Nanobody edits against the secretion protein GspM

Target, type II secretion system protein GspM from Burkholderia cepacia complex (possibly one domain of it): QMTEQANEARSLAAAAQGVAPTGIALRDALTSSLSDHGFAAAQVQVVGNGVQIPLKNAAFPAWTQWVDDVRKQFKVQVAEAHATALKEDGQVDLTVVMQPSSANNK
Starting binder, a nanobody of 122 residues: EVQLQASGGGFVQPGGSLRLSCAASGSTDGVSFIGWFRQAPGKEREFVSAIDRVNPGISYYADSVKGRFTISRDNSKNTVYLQMNSLRAEDTATYYCAPLGGGSGYSDYDYWGQGTQVTVSS

Computed backbone of the complex, before any changes:
Amino acid sequence: QMTEQANEARSLAAAAQGVAPTGIALRDALTSSLSDHGFAAAQVQVVGNGVQIPLKNAAFPAWTQWVDDVRKQFKVQVAEAHATALKEDGQVDLTVVMQPSSANNK
Amino acid sequence: EVQLQASGGGFVQPGGSLRLSCAASGSTDGVSFIGWFRQAPGKEREFVSAIDRVNPGISYYADSVKGRFTISRDNSKNTVYLQMNSLRAEDTATYYCAPLGGGSGYSDYDYWGQGTQVTVSS
Repeated sequence: QMTEQANEARSLAAAAQGVAPTGIALRDALTSSLSDHGFAAAQVQVVGNGVQIPLKNAAFPAWTQWVDDVRKQFKVQVAEAHATALKEDGQVDLTVVMQPSSANNK
Repeated sequence: EVQLQASGGGFVQPGGSLRLSCAASGSTDGVSFIGWFRQAPGKEREFVSAIDRVNPGISYYADSVKGRFTISRDNSKNTVYLQMNSLRAEDTATYYCAPLGGGSGYSDYDYWGQGTQVTVSS
């Protein structure tokens, strides 16, 4: 818990300077961001320098708004995504892999 | 503001193919995704596919269409395509495209326009 909060703070400081957080720091930052955007049940899992995020019963348009916010805030990108459409309008189960943006992606 | 026009629907037999187009006009500033949704009579509108305009190698698909539908874009024509193969009766619906991301504007059906009808029947 103490380590998680410290990693989150380092991730926000790095992103403010244009340096993408990685690994555990990225996980902690995105966990907090997901909670703030109404995805509090999300379980962010470290995969290499990035993360895998399973989301159940997510509104896809709300998900895209969240992605746009974190790309800007943390300099990350979607590397891989899978969606299962649910019966309710616009609702999906998602599994998303996000990773730090490369400096050469400009 | 961006305006999206869906087209390319039609009548097709099961197993056939059809390509839908979503042409964008106006400013695409702030639009991070273009999505396809569909609605059959008496059913809720459901997610079909989306393409990430910031990272164009990343596409999303509903499991019911994965492997049969392919979303793509042509930046020179400012158009997103949905290639639909191996069509089934269950794919019959009005198909809509909509701009997604950037903080607003996805819940109003003025955003959805009139859509384009796809009918799969023998």

Residues are numbered sequentially along each chain shown. The effects and structures described here are all expected from a structure prediction model, not measured, and may not reflect real binding.

The site on the target combines a helix (F60, P61, T64, V67, D68, R71), strands (V78, A81, H82, A83, T84, V92) and a loop carrying D89 and G90. In the starting model, the binder's L100 in CDR3 rests on F60, P61 and T64, while F33 in CDR1 covers T64, V67 and R71. D52 in CDR2 forms a salt bridge with the target's R71, and S32 hydrogen-bonds to D68. Framework residues F47, Y60 and D63 meet the strands. Each variant below is built on the running best and compared with it; its edits carry forward only if it is predicted to bind better.

1. Q: What does V31I/S107L do, with one edit in CDR1 and one in CDR3?
A: It is predicted to impair binding, so the start remains the running best. Neither V31 nor S107 has a steady target contact beforehand, and the variant gives no interface that can be trusted. The contacts therefore don't explain the drop, and the pair cannot be separated here.

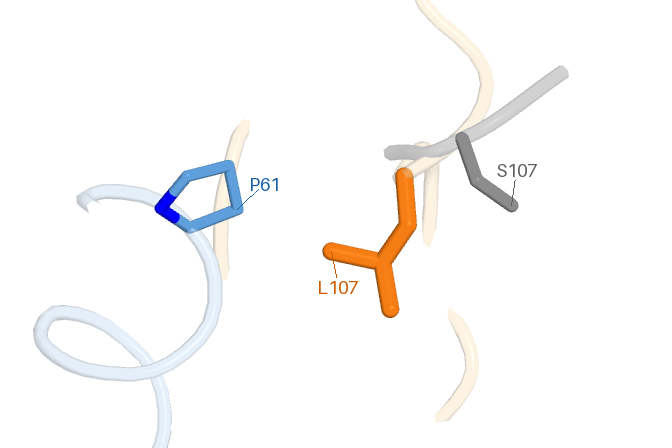
Close-up of S107L with the target's P61; the old side chain is gray, the new one orange and the target blue. Each close-up shows one of several predicted models, with close polar atoms joined by dashes; a bond that most other predictions lack is treated as absent in the text.

2. Q: What follows from L100H/G101Y, two neighboring edits in CDR3?
A: The variant ranks far worse in the predictions and is dropped. L100 packs against the target's F60, P61 and T64, and the backbone of G101 hydrogen-bonds to T64; no reliable binding mode remains to show either contact. Histidine is more polar than leucine, which probably suits this greasy patch less well, though G101Y may share the blame.

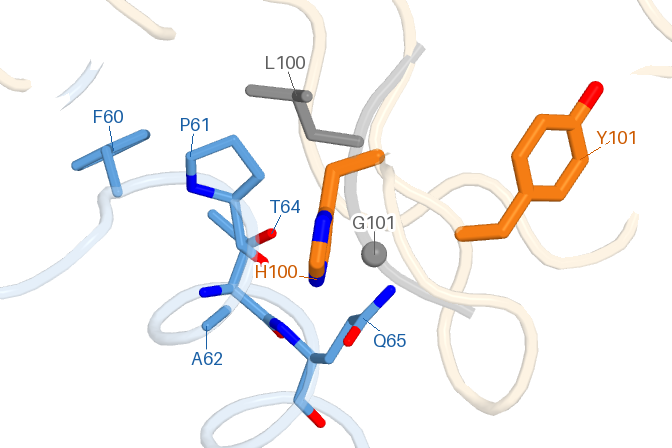
L100H and G101Y laid onto the earlier design's pose, with F60, P61, A62, T64 and Q65 of the target.

3. Q: How does F33L/L100F fare, with a phenylalanine lost in CDR1 and one gained in CDR3?
A: Predicted binding is strongly impaired, and the running best is unchanged. F33 had covered T64, V67 and R71, and L100 had covered F60, P61 and T64. The model is not sure of any placement for the variant. Both new side chains are still hydrophobic, so the likelier problem is a change of size and shape.

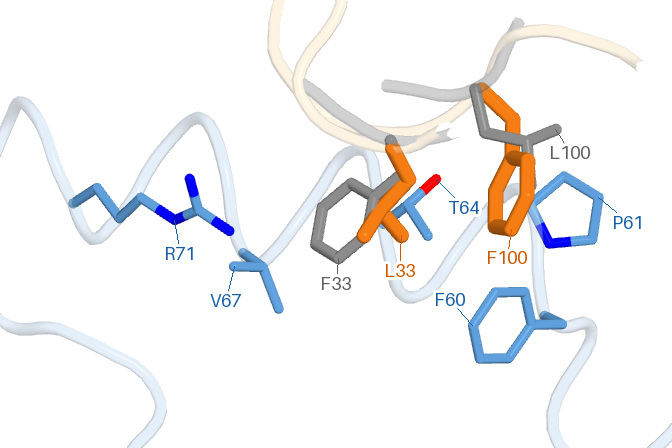
L100F and F33L laid onto the earlier design's pose, with the target's F60, P61, T64, V67 and R71.

4. Q: What happens with D52F/I58T, both in the CDR2 region?
A: This variant is predicted to be strongly deleterious and is not kept. D52 had a salt bridge with the target's R71, and I58 packed on V78. The predicted complex is too uncertain to read new contacts. Phenylalanine has no negative charge to offer R71, a plausible cause, but I58T is not tested separately.

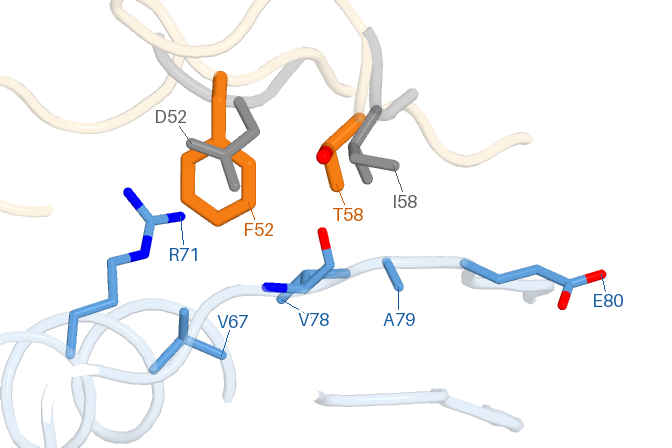
D52F and I58T laid onto the earlier design's pose, with V67, R71, V78, A79 and E80 of the target.

5. Q: Does V54I/S107L, pairing a CDR2 edit with one in CDR3, change the ranking?
A: Yes, it ranks worse by prediction, and the start still stands. V54 had packed on the target's R71, while S107 had no steady partner. The model settles on no dependable interface, so the contacts leave the result unexplained; isoleucine is only slightly larger than valine.

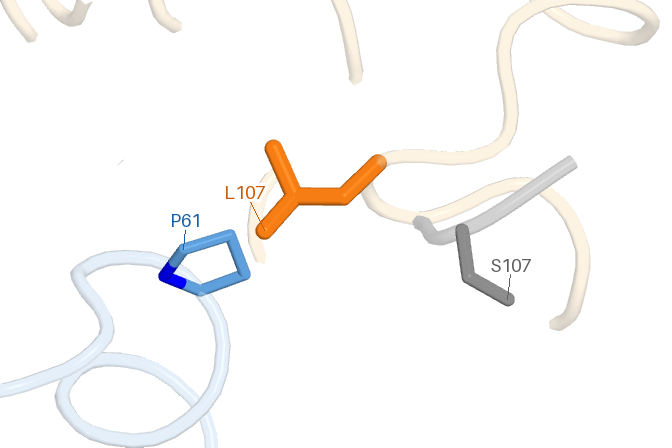
S107L laid onto the earlier design's pose, with the target's P61.

6. Q: What does R53L/S107L do, with edits in CDR2 and CDR3?
A: It is predicted to improve binding by a large margin and becomes the running best, so both edits carry forward. Neither position holds a steady target contact before or after. The gains appear elsewhere: binder F37 now packs on F60 and G90, and Y60 hydrogen-bonds to W63. Why these edits should produce them is not clear from the contacts. S107L also appeared in two variants that ranked worse, so its partner evidently matters.

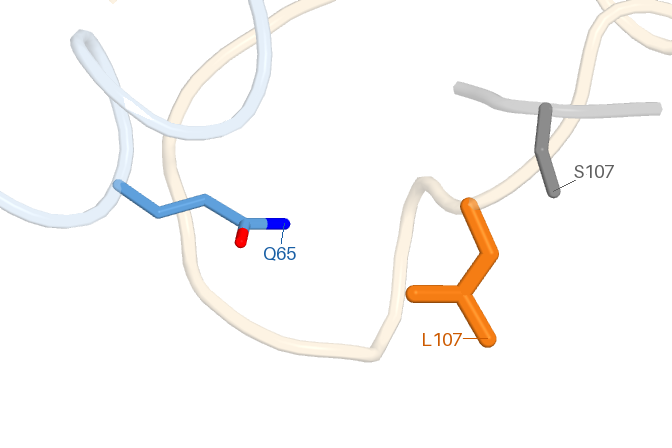
S107L, with the old binder laid onto the new pose, and the target's Q65.

7. Q: What is the effect of D52W/Y109N, in CDR2 and late CDR3?
A: The variant scores far below the running best in the predictions and is discarded. D52 had been salt-bridged to R71, and Y109 had no steady contact. No pose is reliable enough to show what replaces them. Like phenylalanine before it, tryptophan lacks the negative charge that suits R71, which may explain part of the loss.

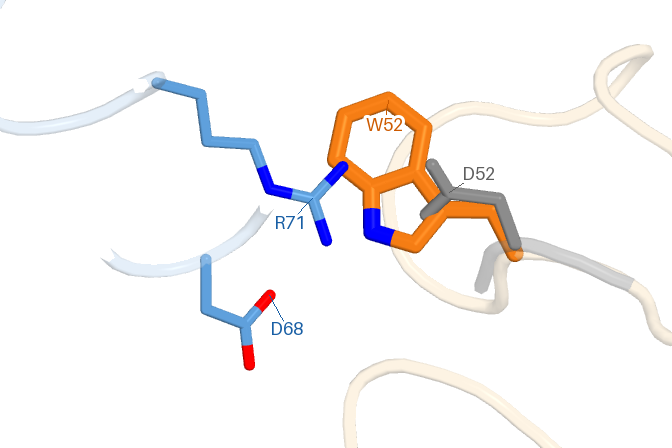
D52W laid onto the earlier design's pose, with the target's D68 and R71.

8. Q: What does D52E/D108N bring, again pairing CDR2 with CDR3?
A: It is predicted to be beneficial, a plain gain, and becomes the running best with both edits kept. Yet the modelled salt bridge to R71 is gone: E52 only grazes V67 and V78. N108, like D108, has no steady contact. F33 gains packing on W63, while N55 loses its hydrogen bond to the backbone of V78 and Y60 loses its own to W63. This mixed ledger doesn't fully account for the gain, and the edits are not separated.

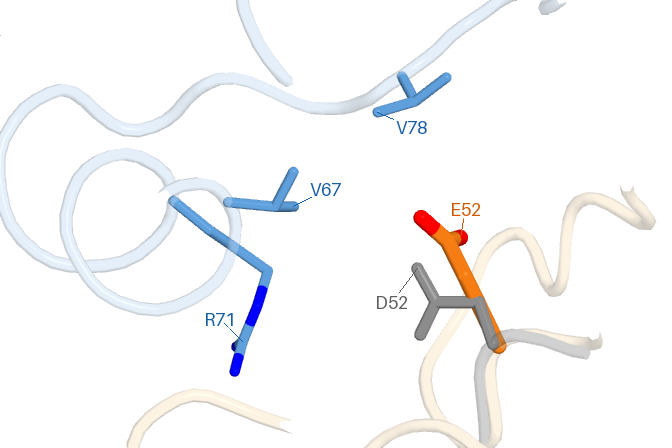
Close-up of D52E with V67, R71 and V78 of the target.

9. Q: How does I58V/L107F compare, with a trim in CDR2 and an aromatic in CDR3?
A: It ranks far worse by prediction, leaving the running best in place. I58 had packed on V78 and A79, and L107 on P61; neither replacement keeps a steady contact. The pose shifts, and F33 lets go of W63. Valine is smaller than isoleucine and may fill the space less well, but L107F could equally be responsible.

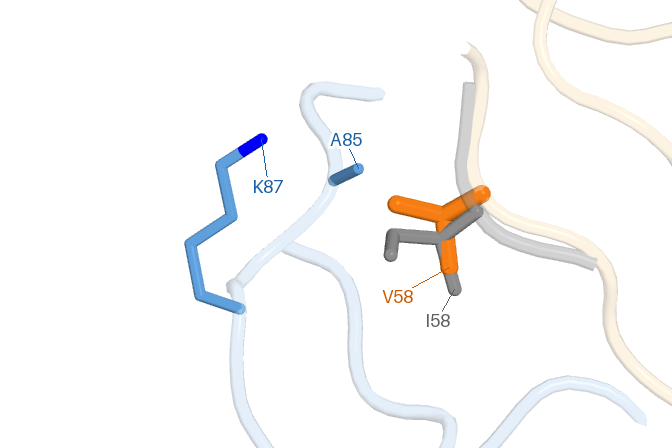
I58V, with the old binder laid onto the new pose, and the target's A85 and K87.

10. Q: What comes of L100P/L107H, both in CDR3?
A: Predicted binding falls sharply, and neither edit is kept. P100 merely brushes T64 where L100 had packed on F60, P61 and T64, and H107 loses the contact with P61. New contacts form, including a salt bridge from R45 to D89, but the backbone hydrogen bond from G102 to D68 disappears. Losing leucine's hydrophobic cover probably costs more than the new contacts return.

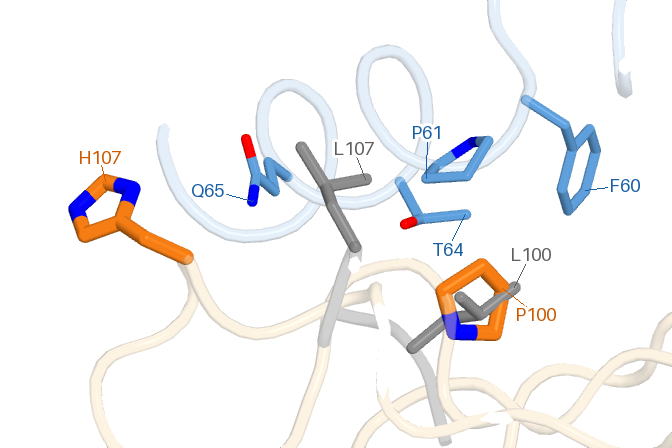
Close-up of L100P and L107H with the target's F60, P61, T64 and Q65.

11. Q: What does F33L/G101S do, in CDR1 and CDR3?
A: It is predicted to be strongly deleterious, and the running best stays. F33 now packs on W63, T64 and V67, and G101 holds T64 through its backbone. The variant's interface is too doubtful to interpret. Leucine is hydrophobic but not aromatic, which may matter beside W63, though G101S is changed as well.

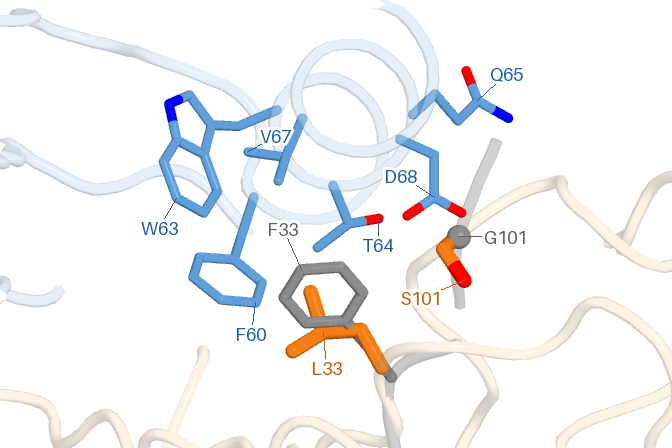
F33L and G101S laid onto the earlier design's pose, with F60, W63, T64, Q65, V67 and D68 of the target.

12. Q: And F33I/G102L, in the same two loops?
A: This variant also ranks far worse in the predictions and is set aside. F33's packing on W63, T64 and V67 and the backbone hydrogen bond from G102 to D68 are both put at risk, and no trustworthy complex emerges. Isoleucine, too, lacks an aromatic ring, a possible reason that G102L prevents us from isolating.

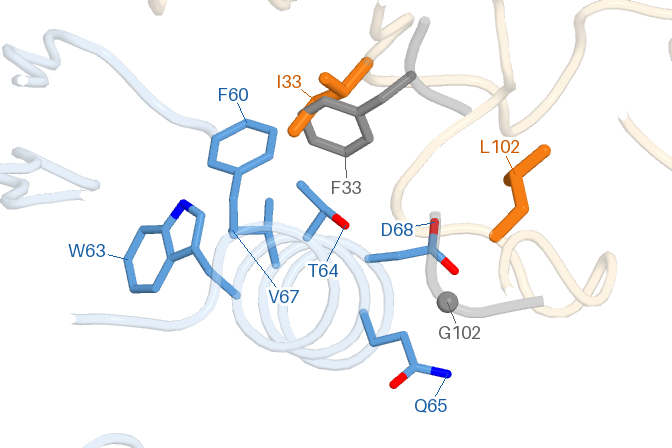
Close-up of F33I and G102L with the target's F60, W63, T64, Q65, V67 and D68.

13. Q: What if the ring stays but gains a hydroxyl, in F33Y/A50N?
A: The predicted effect is a large loss, so nothing carries forward. F33 had its three helix contacts, and A50 in CDR2 packed on F60. The model cannot place the variant with confidence. Both edits add polar groups where the old side chains met largely hydrophobic neighbors, a likely but unseparated cause.

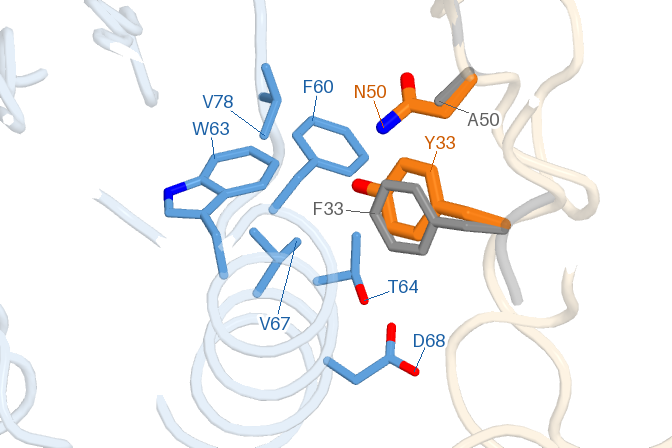
F33Y and A50N laid onto the earlier design's pose, with F60, W63, T64, V67, D68 and V78 of the target.

14. Q: What does A50D/G103R do, adding a charge in CDR2 and another in CDR3?
A: It scores far below the running best in the predictions and is rejected. A50 had packed on F60, whereas G103 had no steady contact. Nothing dependable can be read from the new model. A negative charge against F60 is a poor match and may well contribute.

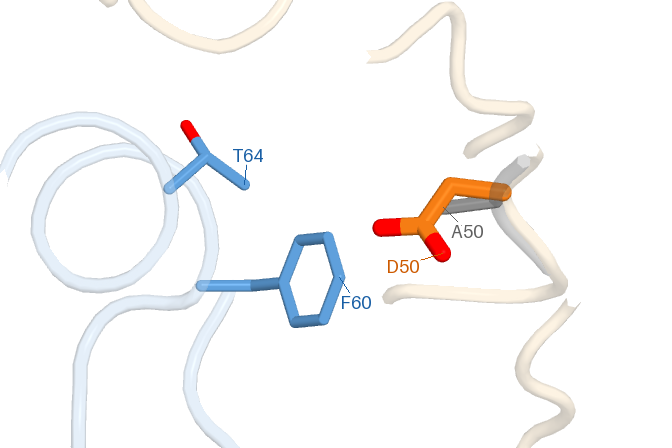
A50D laid onto the earlier design's pose, with the target's F60 and T64.

15. Q: How does S32D/G102Y behave, in CDR1 and CDR3?
A: Binding is predicted to be greatly impaired, and the running best holds. S32 had hydrogen-bonded to D68, as had the backbone of G102. In a different pose, D32 bonds instead to H82 and the backbone of A83, while Y102 scarcely reaches E80 and A81. An aspartate near D68 would bring like charges together, which may help explain the move.

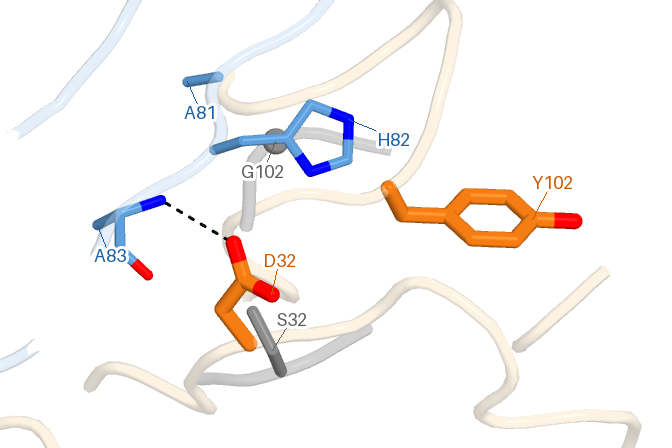
G102Y and S32D, with the old binder laid onto the new pose, and the target's A81, H82 and A83.

16. Q: What is the outcome for F33H/G105L, in CDR1 and CDR3?
A: The variant ranks much worse by prediction and goes no further. F33 had packed on W63, T64 and V67; G105 had no steady contact. The model offers no convincing arrangement. Histidine keeps a ring but is more polar than phenylalanine, a probable handicap here.

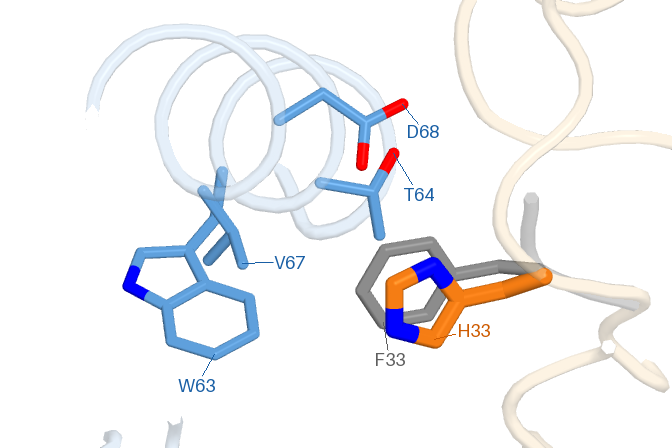
F33H laid onto the earlier design's pose, with W63, T64, V67 and D68 of the target.

17. Q: Does F33H do differently beside G102N?
A: No, the pair is again predicted to be strongly deleterious. This time the contacts can be followed: H33 and N102 hold nothing steadily, the pose shifts, and S32 loses D68. F37 also leaves F60, and Y109 leaves D89. Histidine's polarity remains a reasonable suspect, with G102N a possible accomplice.

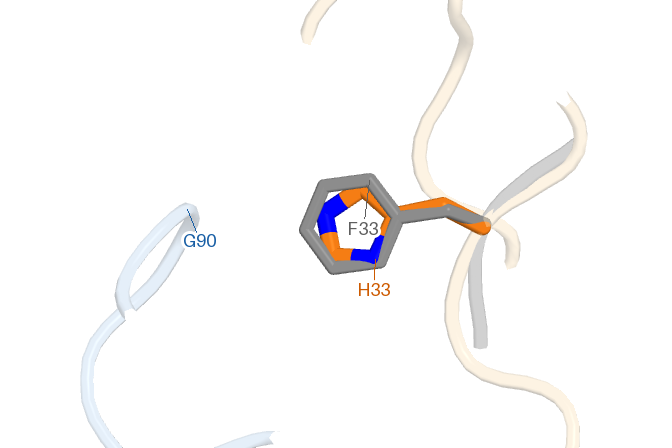
F33H, with the old binder laid onto the new pose, and the target's G90.

18. Q: What does G101P/G105S do, with both edits in CDR3?
A: It is predicted to impair binding severely, and the running best is unchanged. The backbone hydrogen bond from G101 to T64 is lost, as is G102's to D68; F37 releases F60, and Y109 loses its hydrogen bond to D89. Proline has no backbone N-H and is rigid, so it probably disturbs this stretch.

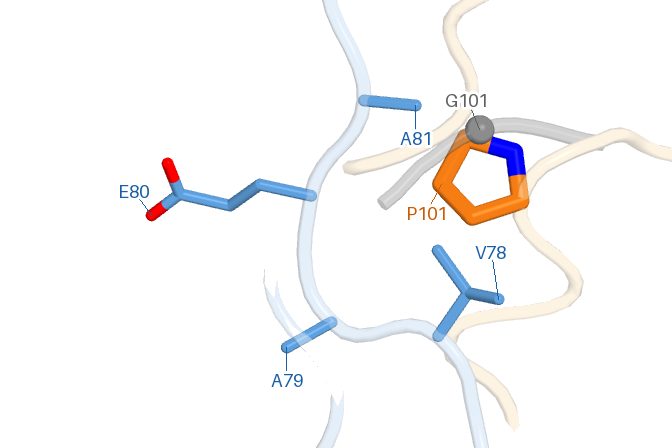
G101P, with the old binder laid onto the new pose, and V78, A79, E80 and A81 of the target.

The overall best is the variant from trial 8, which carries R53L/S107L/D52E/D108N and is predicted to bind far better than the start.
Final design: EVQLQASGGGFVQPGGSLRLSCAASGSTDGVSFIGWFRQAPGKEREFVSAIELVNPGISYYADSVKGRFTISRDNSKNTVYLQMNSLRAEDTATYYCAPLGGGSGYLNYDYWGQGTQVTVSS

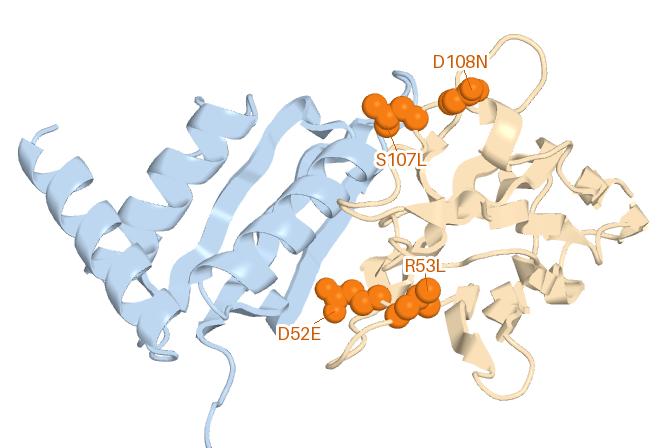
The whole final complex, with the target pale blue, the binder pale orange and the side chains that differ from the start as orange spheres.

What does this target want from a binder? The predictions favor a hydrophobic core over the helix: F33 on W63, T64 and V67, and L100 on F60, P61 and T64. Leucine, isoleucine, tyrosine and histidine all fail at 33, as do histidine, phenylalanine and proline at 100, though always alongside a second edit. Small A50 suits F60; asparagine and aspartate do not appear to. I58 is best left as isoleucine against V78 and A79.

At 101 and 102, glycine is favored, with the backbone making the hydrogen bonds to T64 and D68. Every side chain tried there accompanies a large predicted loss. S32 supplies a small polar partner for D68, where an added negative charge looks risky.

At 52, keep an acid: glutamate ranks better alongside D108N, while phenylalanine and tryptophan rank far worse in their pairs. The reason is less certain, since the modelled salt bridge to R71 vanishes with glutamate. Leucine at 53 and 107 is favored as a pair, but S107L with other partners is not. Framework residues F37, F47 and Y60 add hydrophobic cover, and D63 hydrogen-bonds to the strand; none of these four was edited, so their importance is inferred from contacts alone.